# Shaping a minibinder against an ESAT-6-like protein

The target is an ESAT-6-like protein from Cellulomonas, possibly a single domain of it: MDHLAQAARDRVPDRGERGELGEDPRYAARMSELKVDPDELDSAVADIRASVTNVETSLDTLTVDLQSLSAQWTGAASDAFQSAYRSWNGDMSRMAANLRAIADLLHRASVAYTRTEAAVVERCS

The starting design is an 89-residue minibinder: MKKIVKAEIARLIEKSLVKNFSRFSRLVKFLKAFEKEYEERIVRAEDNPGGGGGPKPKKPLKKIQKILKKIEIQQELQLDVFKRVARKL

Modelled complex:
């Protein structure tokens, strides 16, 4: 009978709104005290996925800006910098994949909290 | 399930985030040293008088440093989120 309240909560997580979470220390402290809360796991998943997207967007802009810099500067010092950047950029791609994998694990944990069958555990290894 | 997820989160924090933060710090230090060297070369007049010299890269370097700062903030947020989640699991 009362599934309407559940559906509305699943569709729009009020506590995930940026203005409430980012600007209110009392709200943030209250959220951190809620333990074993599936809404906390879902919020963390959303935060990590958004953060990874923000990083990837920044990396795209950085790549363009560094190409412009290298067009103005050539030589051994520029070559050394480009090599270091390429290595670091590869590490950033690996980190993004790792963070998405952690977000997926957190998502499965949130689902498993609703008492799903234990078969999901094998997918986490 | 919680035990396995908690252990995996701790492993990924230690091996992925911390390692990446160290390499990020090295890149920032490299860019700052590079900026200083480039400013010194501009003052001395570039080695390429035909037209490759002269432009100051300060604006592009400042833009790049701002982008790196944004990435640093995101990495700190990621670490904070995972520390809170790991503590609750």
């Amino acid at each position: 009978m009362d599934h309407l309240a559940q559906a509305a909560r699943d569709r729009v997580p009020d506590r995930g709104e940026r203005g409430e979470l980012g600007e209110d220390p009392r709200y943030a402290a209250r959220m951190s005290e809620l333990k074993v809360d599936p809404d906390e796991l879902d919020s963390a998943v959303a935060d990590i996925r958004a953060s990874v997207t923000n990083v990837e967007t920044s990396l795209d802009t950085l790549t363009v800006d560094l190409q412009s810099l290298s067009a103005q500067w050539t030589g051994a010092a520029s070559d050394a910098f480009q090599s270091a950047y390429r290595s670091w950029n590869g590490d950033m791609s690996r980190m993004a994949a790792n963070l998405r994998a952690i977000a997926d694990l957190l998502h499965r944990a949130s689902v498993a909290y609703t008492r799903t069958e234990a078969a999901v555990v094998e997918r986490c290894s | 399930m919680k035990k396995i997820v908690k252990a995996e989160i701790a492993r990924l924090i230690e091996k992925s985030l911390v390692k990446n933060f160290s390499r990020f710090s090295r890149l920032v230090k490299f860019l700052k040293a590079f900026e200083k060297e480039y400013e010194e070369r501009i003052v001395r007049a570039e080695d390429n008088p035909g037209g490759g010299g002269g432009p100051k890269p300060k604006k592009p370097l400042k833009k790049i440093q701002k982008i790196l700062k944004k990435i640093e903030i995101q990495q700190e947020l990621q670490l904070d989120v995972f520390k809170r989640v790991a503590r609750k699991l």

The site is mostly helical and largely nonpolar. At the start, the binder's first helix lies against target Ile102, Leu105 and Leu106. Its second helix covers target Trp73, Phe81 and Trp88 and forms a salt bridge with Asp91. Its third runs along the target from Leu69 to Glu40.

All structures and changes in binding described here are computational predictions, untested by experiment. Each mutant is built on and compared with the best design so far, and only those predicted to bind better are carried forward.

## Along the third helix

What does P60D do to the starting design?

Result: The mutant is predicted to bind worse and is set aside. Binder Pro60 has no steady contact with the target, and with aspartate there the complex cannot be modelled reliably. The contacts therefore offer no explanation.

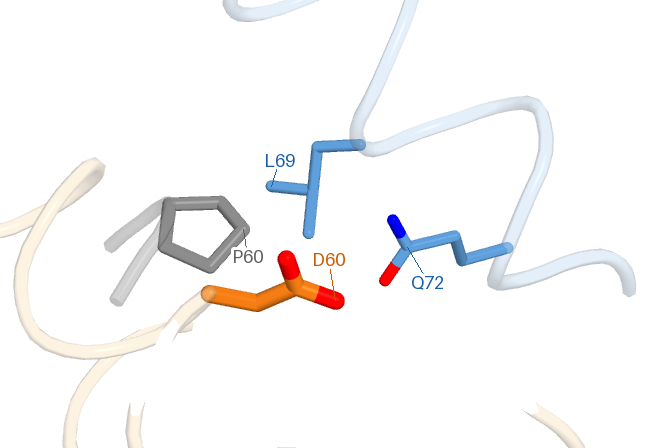
P60D overlaid on the earlier pose near target Leu69 and Gln72, with the old side chain gray, the new one orange and target residues blue. Dashes in these pictures mark polar contacts in a single prediction; only those that persist from model to model count as bonds in the text.

How does Q74D, midway along the same helix, fare?

Result: Predicted binding is reduced. Binder Gln74 hydrogen-bonds to target Ser51 and rests against Asn54 and Val55, whereas the mutant has no dependable pose. Aspartate is shorter, charged and unable to donate a hydrogen bond from its side chain, so it may be a poor substitute here.

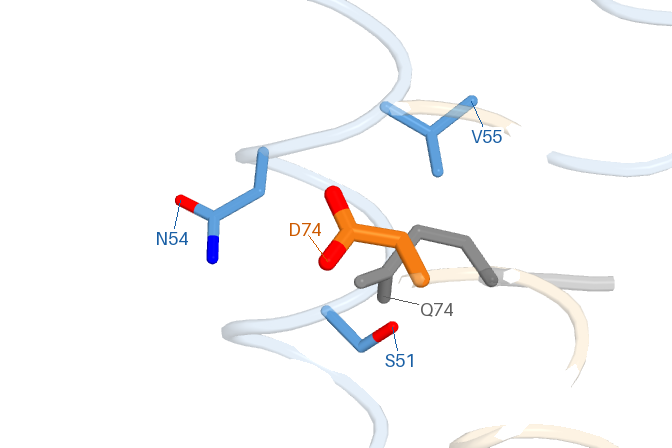
Q74D with target Ser51, Asn54 and Val55.

What follows from R84Y/K88L, near the binder's C terminus?

Result: The pair is predicted to stabilize the complex greatly, and this mutant becomes the best design so far. Binder Arg84 has no lasting contact, while Tyr84 lies against target Ala44. Binder Lys88 gives up its salt bridge with target Glu40, and Leu88 only grazes target Ala44 and Leu106.

The pose also shifts: binder Leu12 reaches target Ala101, Ser16 reaches target Met95, and Phe82 leaves target Ile102. Less charged, more hydrophobic side chains may let the helix settle differently, but neither mutation can be credited alone.

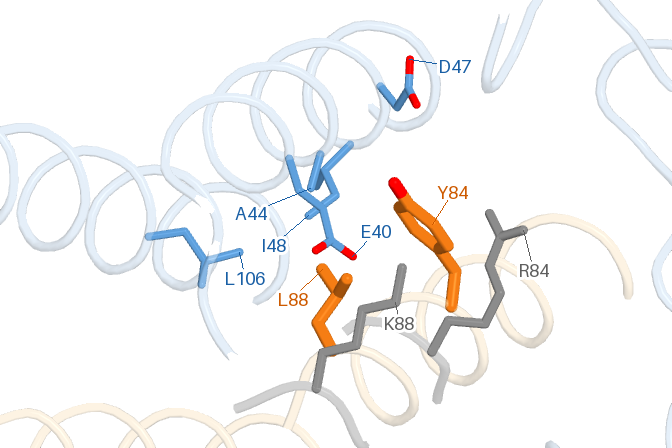
R84Y/K88L, with the old binder overlaid on the new pose, near target Glu40, Ala44, Asp47, Ile48 and Leu106.

What is the effect of Q78F in this new pose?

Result: Predicted binding is stronger, so Phe78 joins Tyr84 and Leu88 in the best design so far. Binder Gln78 sits among target Val55, Met92, Met95 and Leu99, hydrogen-bonding to the backbone of Met92 and Ala96. Phenylalanine forfeits those bonds but keeps the packing and extends it to Ala96. An aromatic ring probably suits this greasy pocket better than an amide does.

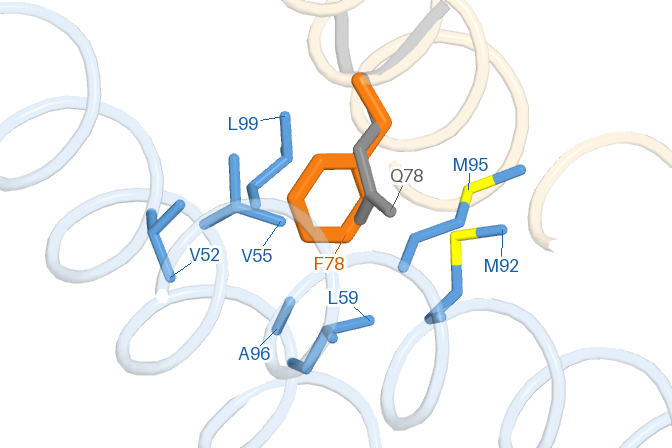
Q78F among target Val52, Val55, Leu59, Met92, Met95, Ala96 and Leu99.

## The second and third helices

How does the complex respond to N20A, in the second helix?

Result: This mutant is predicted to bind far worse. Binder Asn20 hydrogen-bonds to target Asp91 and touches Met95, and alanine keeps only the latter contact. Binder Leu12, Arg23 and Arg26 also lose their packing against target Asn98, Ser87 and Ala84, respectively. The hydrogen bond may help hold this stretch of the binder in place.

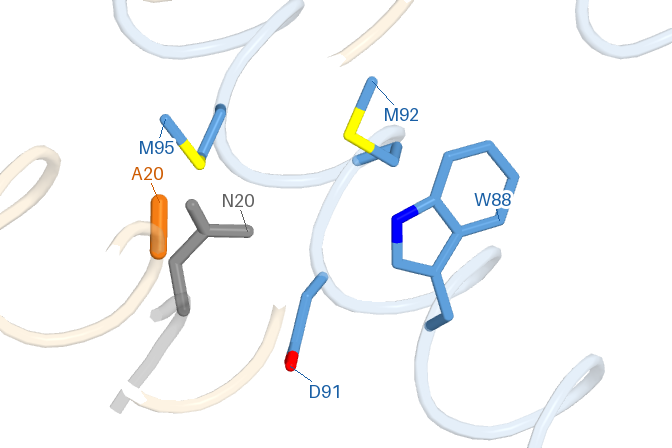
N20A beside target Trp88, Asp91, Met92 and Met95.

What about F24Y, one turn further along?

Result: Predicted binding is essentially unchanged, and the binder keeps Phe24. Either ring rests on target Trp88. The added hydroxyl finds no partner on the target and seems to cost little.

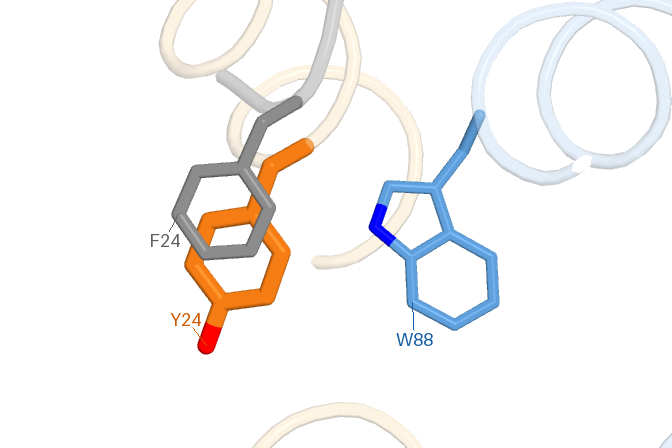
F24Y next to target Trp88.

How does P60A, in the third helix, compare?

Result: Predicted binding stays about the same, so the mutation is not kept. Binder Pro60 now brushes target Leu69 and Gln72, and alanine brushes only Gln72. Such light contact suggests that the proline ring contributes little.

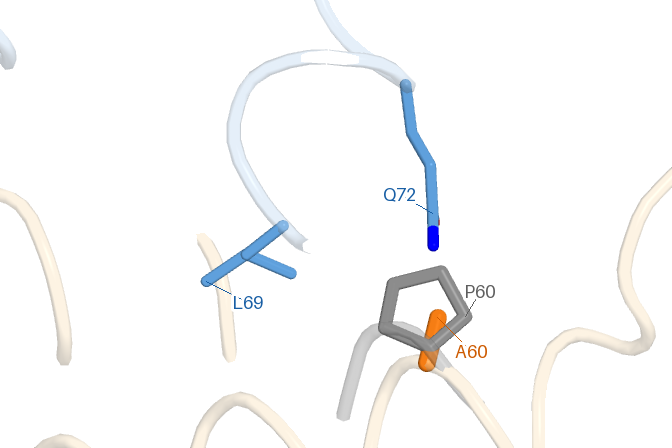
P60A near target Leu69 and Gln72.

What does F82Y do further along that helix?

Result: It is predicted to impair binding severely. Binder Phe82 packs against target Met95 and Leu99. Tyrosine retains both and even adds a hydrogen bond to the Met95 backbone, so the contacts alone do not account for the loss. Burying a hydroxyl in these nonpolar surroundings may cost more than the bond repays.

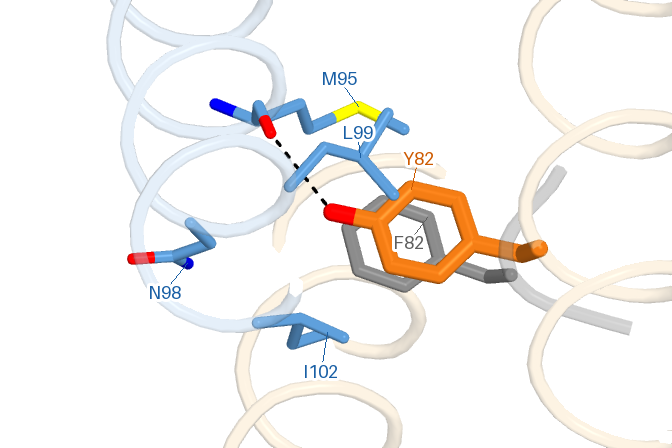
F82Y with target Met95, Asn98, Leu99 and Ile102.

## The first helix

What happens with K6M?

Result: Predicted binding is weaker. Binder Lys6 makes no consistent target contact, and methionine only skims target Met31. Elsewhere, binder Tyr84 gains a hydrogen bond to target Asp47, and binder Gln74 trades packing on target Ser58 for a bond to the Val55 backbone. None of this clearly explains the decline.

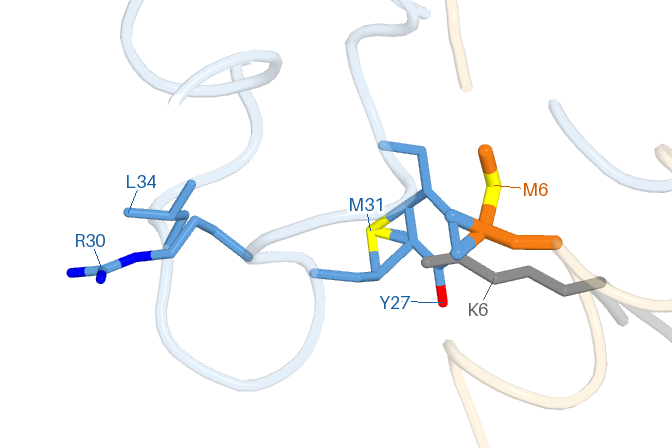
K6M near target Tyr27, Arg30, Met31 and Leu34.

How does L17V affect the complex?

Result: The mutation is predicted to destabilize it. Binder Leu17 just reaches target Met95, and the shorter valine has no steady contact. Binder Ser16 also leaves Met95, and binder Asn20 loses its hydrogen bond to target Asp91. Leucine may support that neighbouring bond, perhaps because it favors a helix more than β-branched valine does.

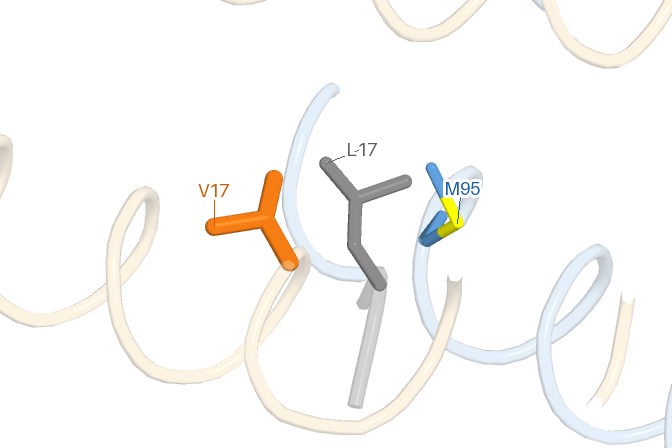
L17V beside target Met95.

## Across the third and first helices

What comes of R87M, in the third helix?

Result: There is no appreciable change in predicted binding, and the binder keeps Arg87. Neither arginine nor methionine engages the target steadily, which is probably why the charge matters little here.

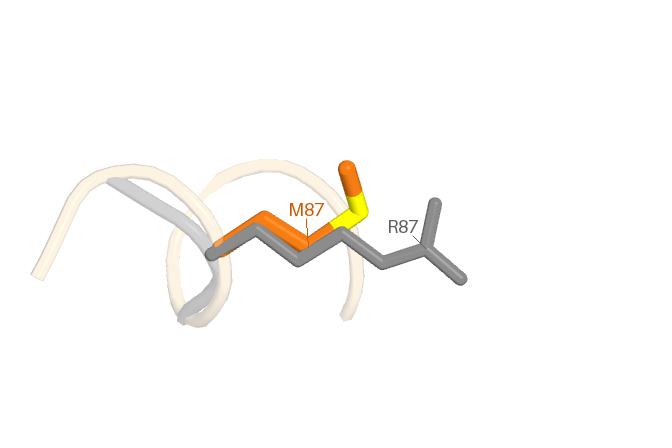
R87M, with the old binder overlaid on the new pose and no target residue close enough to draw.

How does K63R fare?

Result: The mutant is predicted to bind about as well and is not carried forward. Binder Lys63 hydrogen-bonds to target Ser68, and arginine does the same. Either long, positively charged donor appears adequate.

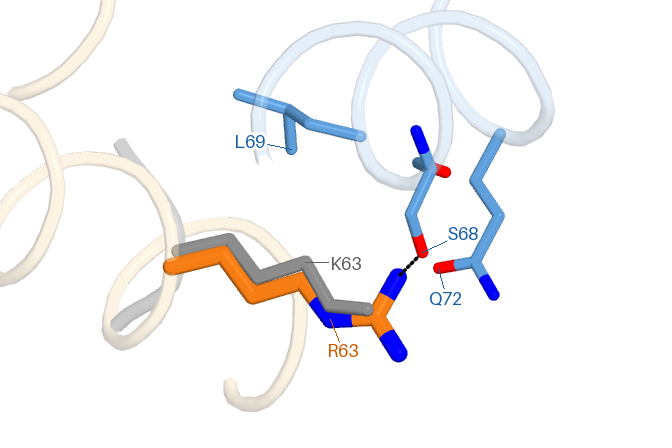
K63R with target Ser68, Leu69 and Gln72.

What is the outcome of Q75N/L77A?

Result: Predicted binding is sharply reduced. Binder Gln75 hydrogen-bonds to target Trp88, while the shorter asparagine merely grazes Trp88 and Met92. Binder Leu77 lightly touches target Val55, a contact that alanine loses. The bond from binder Asn20 to target Asp91 disappears as well. Lost reach is a plausible cause, though the two mutations cannot be judged separately.

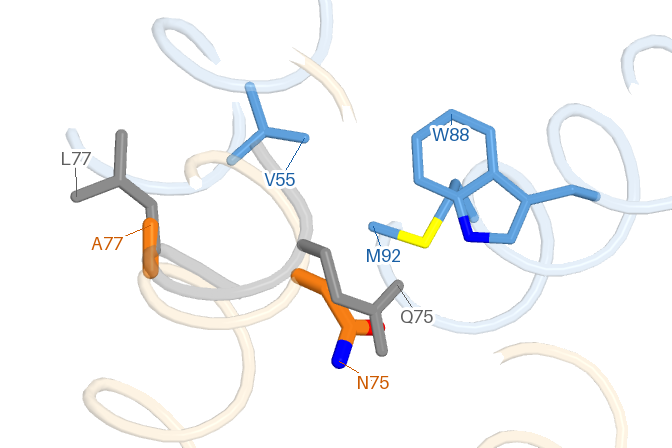
Q75N/L77A near target Val55, Trp88 and Met92.

What does the isomeric swap I67L do?

Result: Predicted binding holds roughly level, so Ile67 stays in the binder. Isoleucine contacts target Leu62, Asp65, Leu66 and Leu69, while leucine keeps only Leu66 and Leu69. Binder Gln74 meanwhile gains hydrogen bonds to target Ser58 and the Val55 backbone. The patch seems to accept either aliphatic shape.

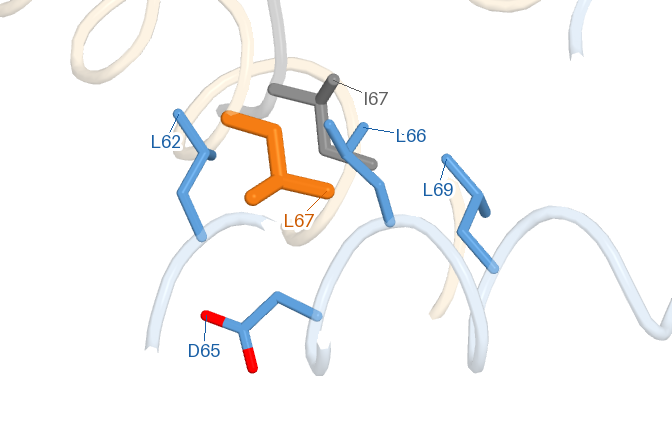
I67L against target Leu62, Asp65, Leu66 and Leu69.

What about I9V, in the first helix?

Result: Predicted binding is effectively the same, and the mutation is left out. Binder Ile9 lies on target Ile102 and Leu106, whereas valine reaches only Ile102. A slightly smaller hydrophobic side chain apparently suffices.

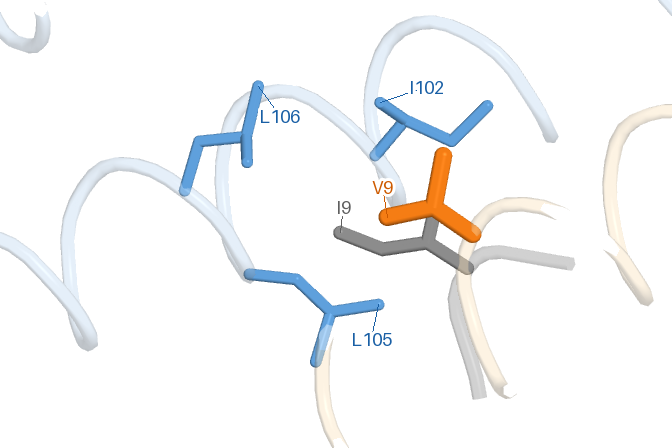
I9V with target Ile102, Leu105 and Leu106.

What does P60D do when made in the best design so far, which carries Q78F/R84Y/K88L?

Result: Predicted binding is improved, and the mutation is kept. Where binder Pro60 only brushes target Leu69 and Gln72, Asp60 packs against Leu69 and hydrogen-bonds to Gln72. Binder Met1 also gains contact with target Ala109, while binder Ser16 and Gln74 leave target Met95 and Trp88, respectively.

Since alanine makes no real difference here, the gain probably comes from aspartate's interactions more than from removing proline. The same mutation is predicted to impair the starting design, so the intervening shift in pose may be what puts Gln72 within reach.

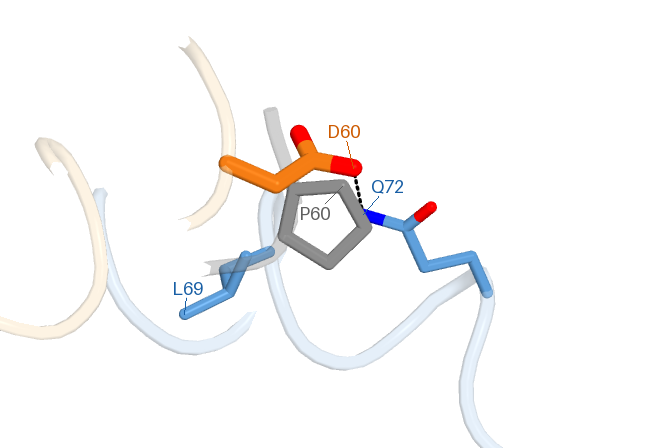
P60D beside target Leu69 and Gln72.

## The whole interface

The best design overall carries P60D/Q78F/R84Y/K88L. It is predicted to bind far better than the start, with a confidently modelled interface.

Its sequence is: MKKIVKAEIARLIEKSLVKNFSRFSRLVKFLKAFEKEYEERIVRAEDNPGGGGGPKPKKDLKKIQKILKKIEIQQELFLDVFKYVARLL

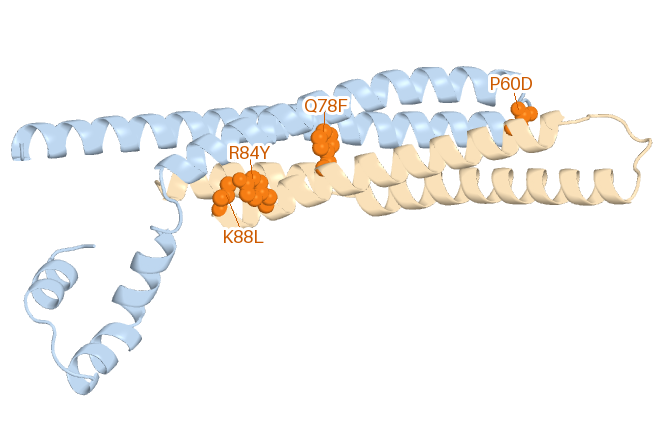
The final complex, with the target pale blue, the binder pale orange and side chains that differ from the start as orange spheres.

The predictions favor a nonpolar core, with binder Phe78 and Phe82 against the surface around target Met95 and Leu99. Binder Leu27, Phe30 and Phe34 cover target Phe81 and its neighbours, though these positions are not varied here. There is some latitude at binder positions 9 and 67, which take similar aliphatic side chains, and at 24, which takes phenylalanine or tyrosine. Near the binder's C terminus, Tyr84 and Leu88 are favored as a pair.

Around the core, the predictions favor polar side chains that reach specific partners. Binder Asn20 bonds to target Asp91, a link missing from several mutants with weaker predicted binding. Binder Asp60 bonds to target Gln72 in the shifted pose, and binder Gln75 to target Trp88.

On the binder, the predictions argue against a hydroxyl at 82, alanine at 20, valine at 17, methionine at 6 and shortening 75 and 77 together. Aspartate at 74 is also disfavored, at least in the starting design. An extra hydrogen bond does not guarantee stronger predicted binding, and a mutation's effect can reverse once the rest of the binder has changed.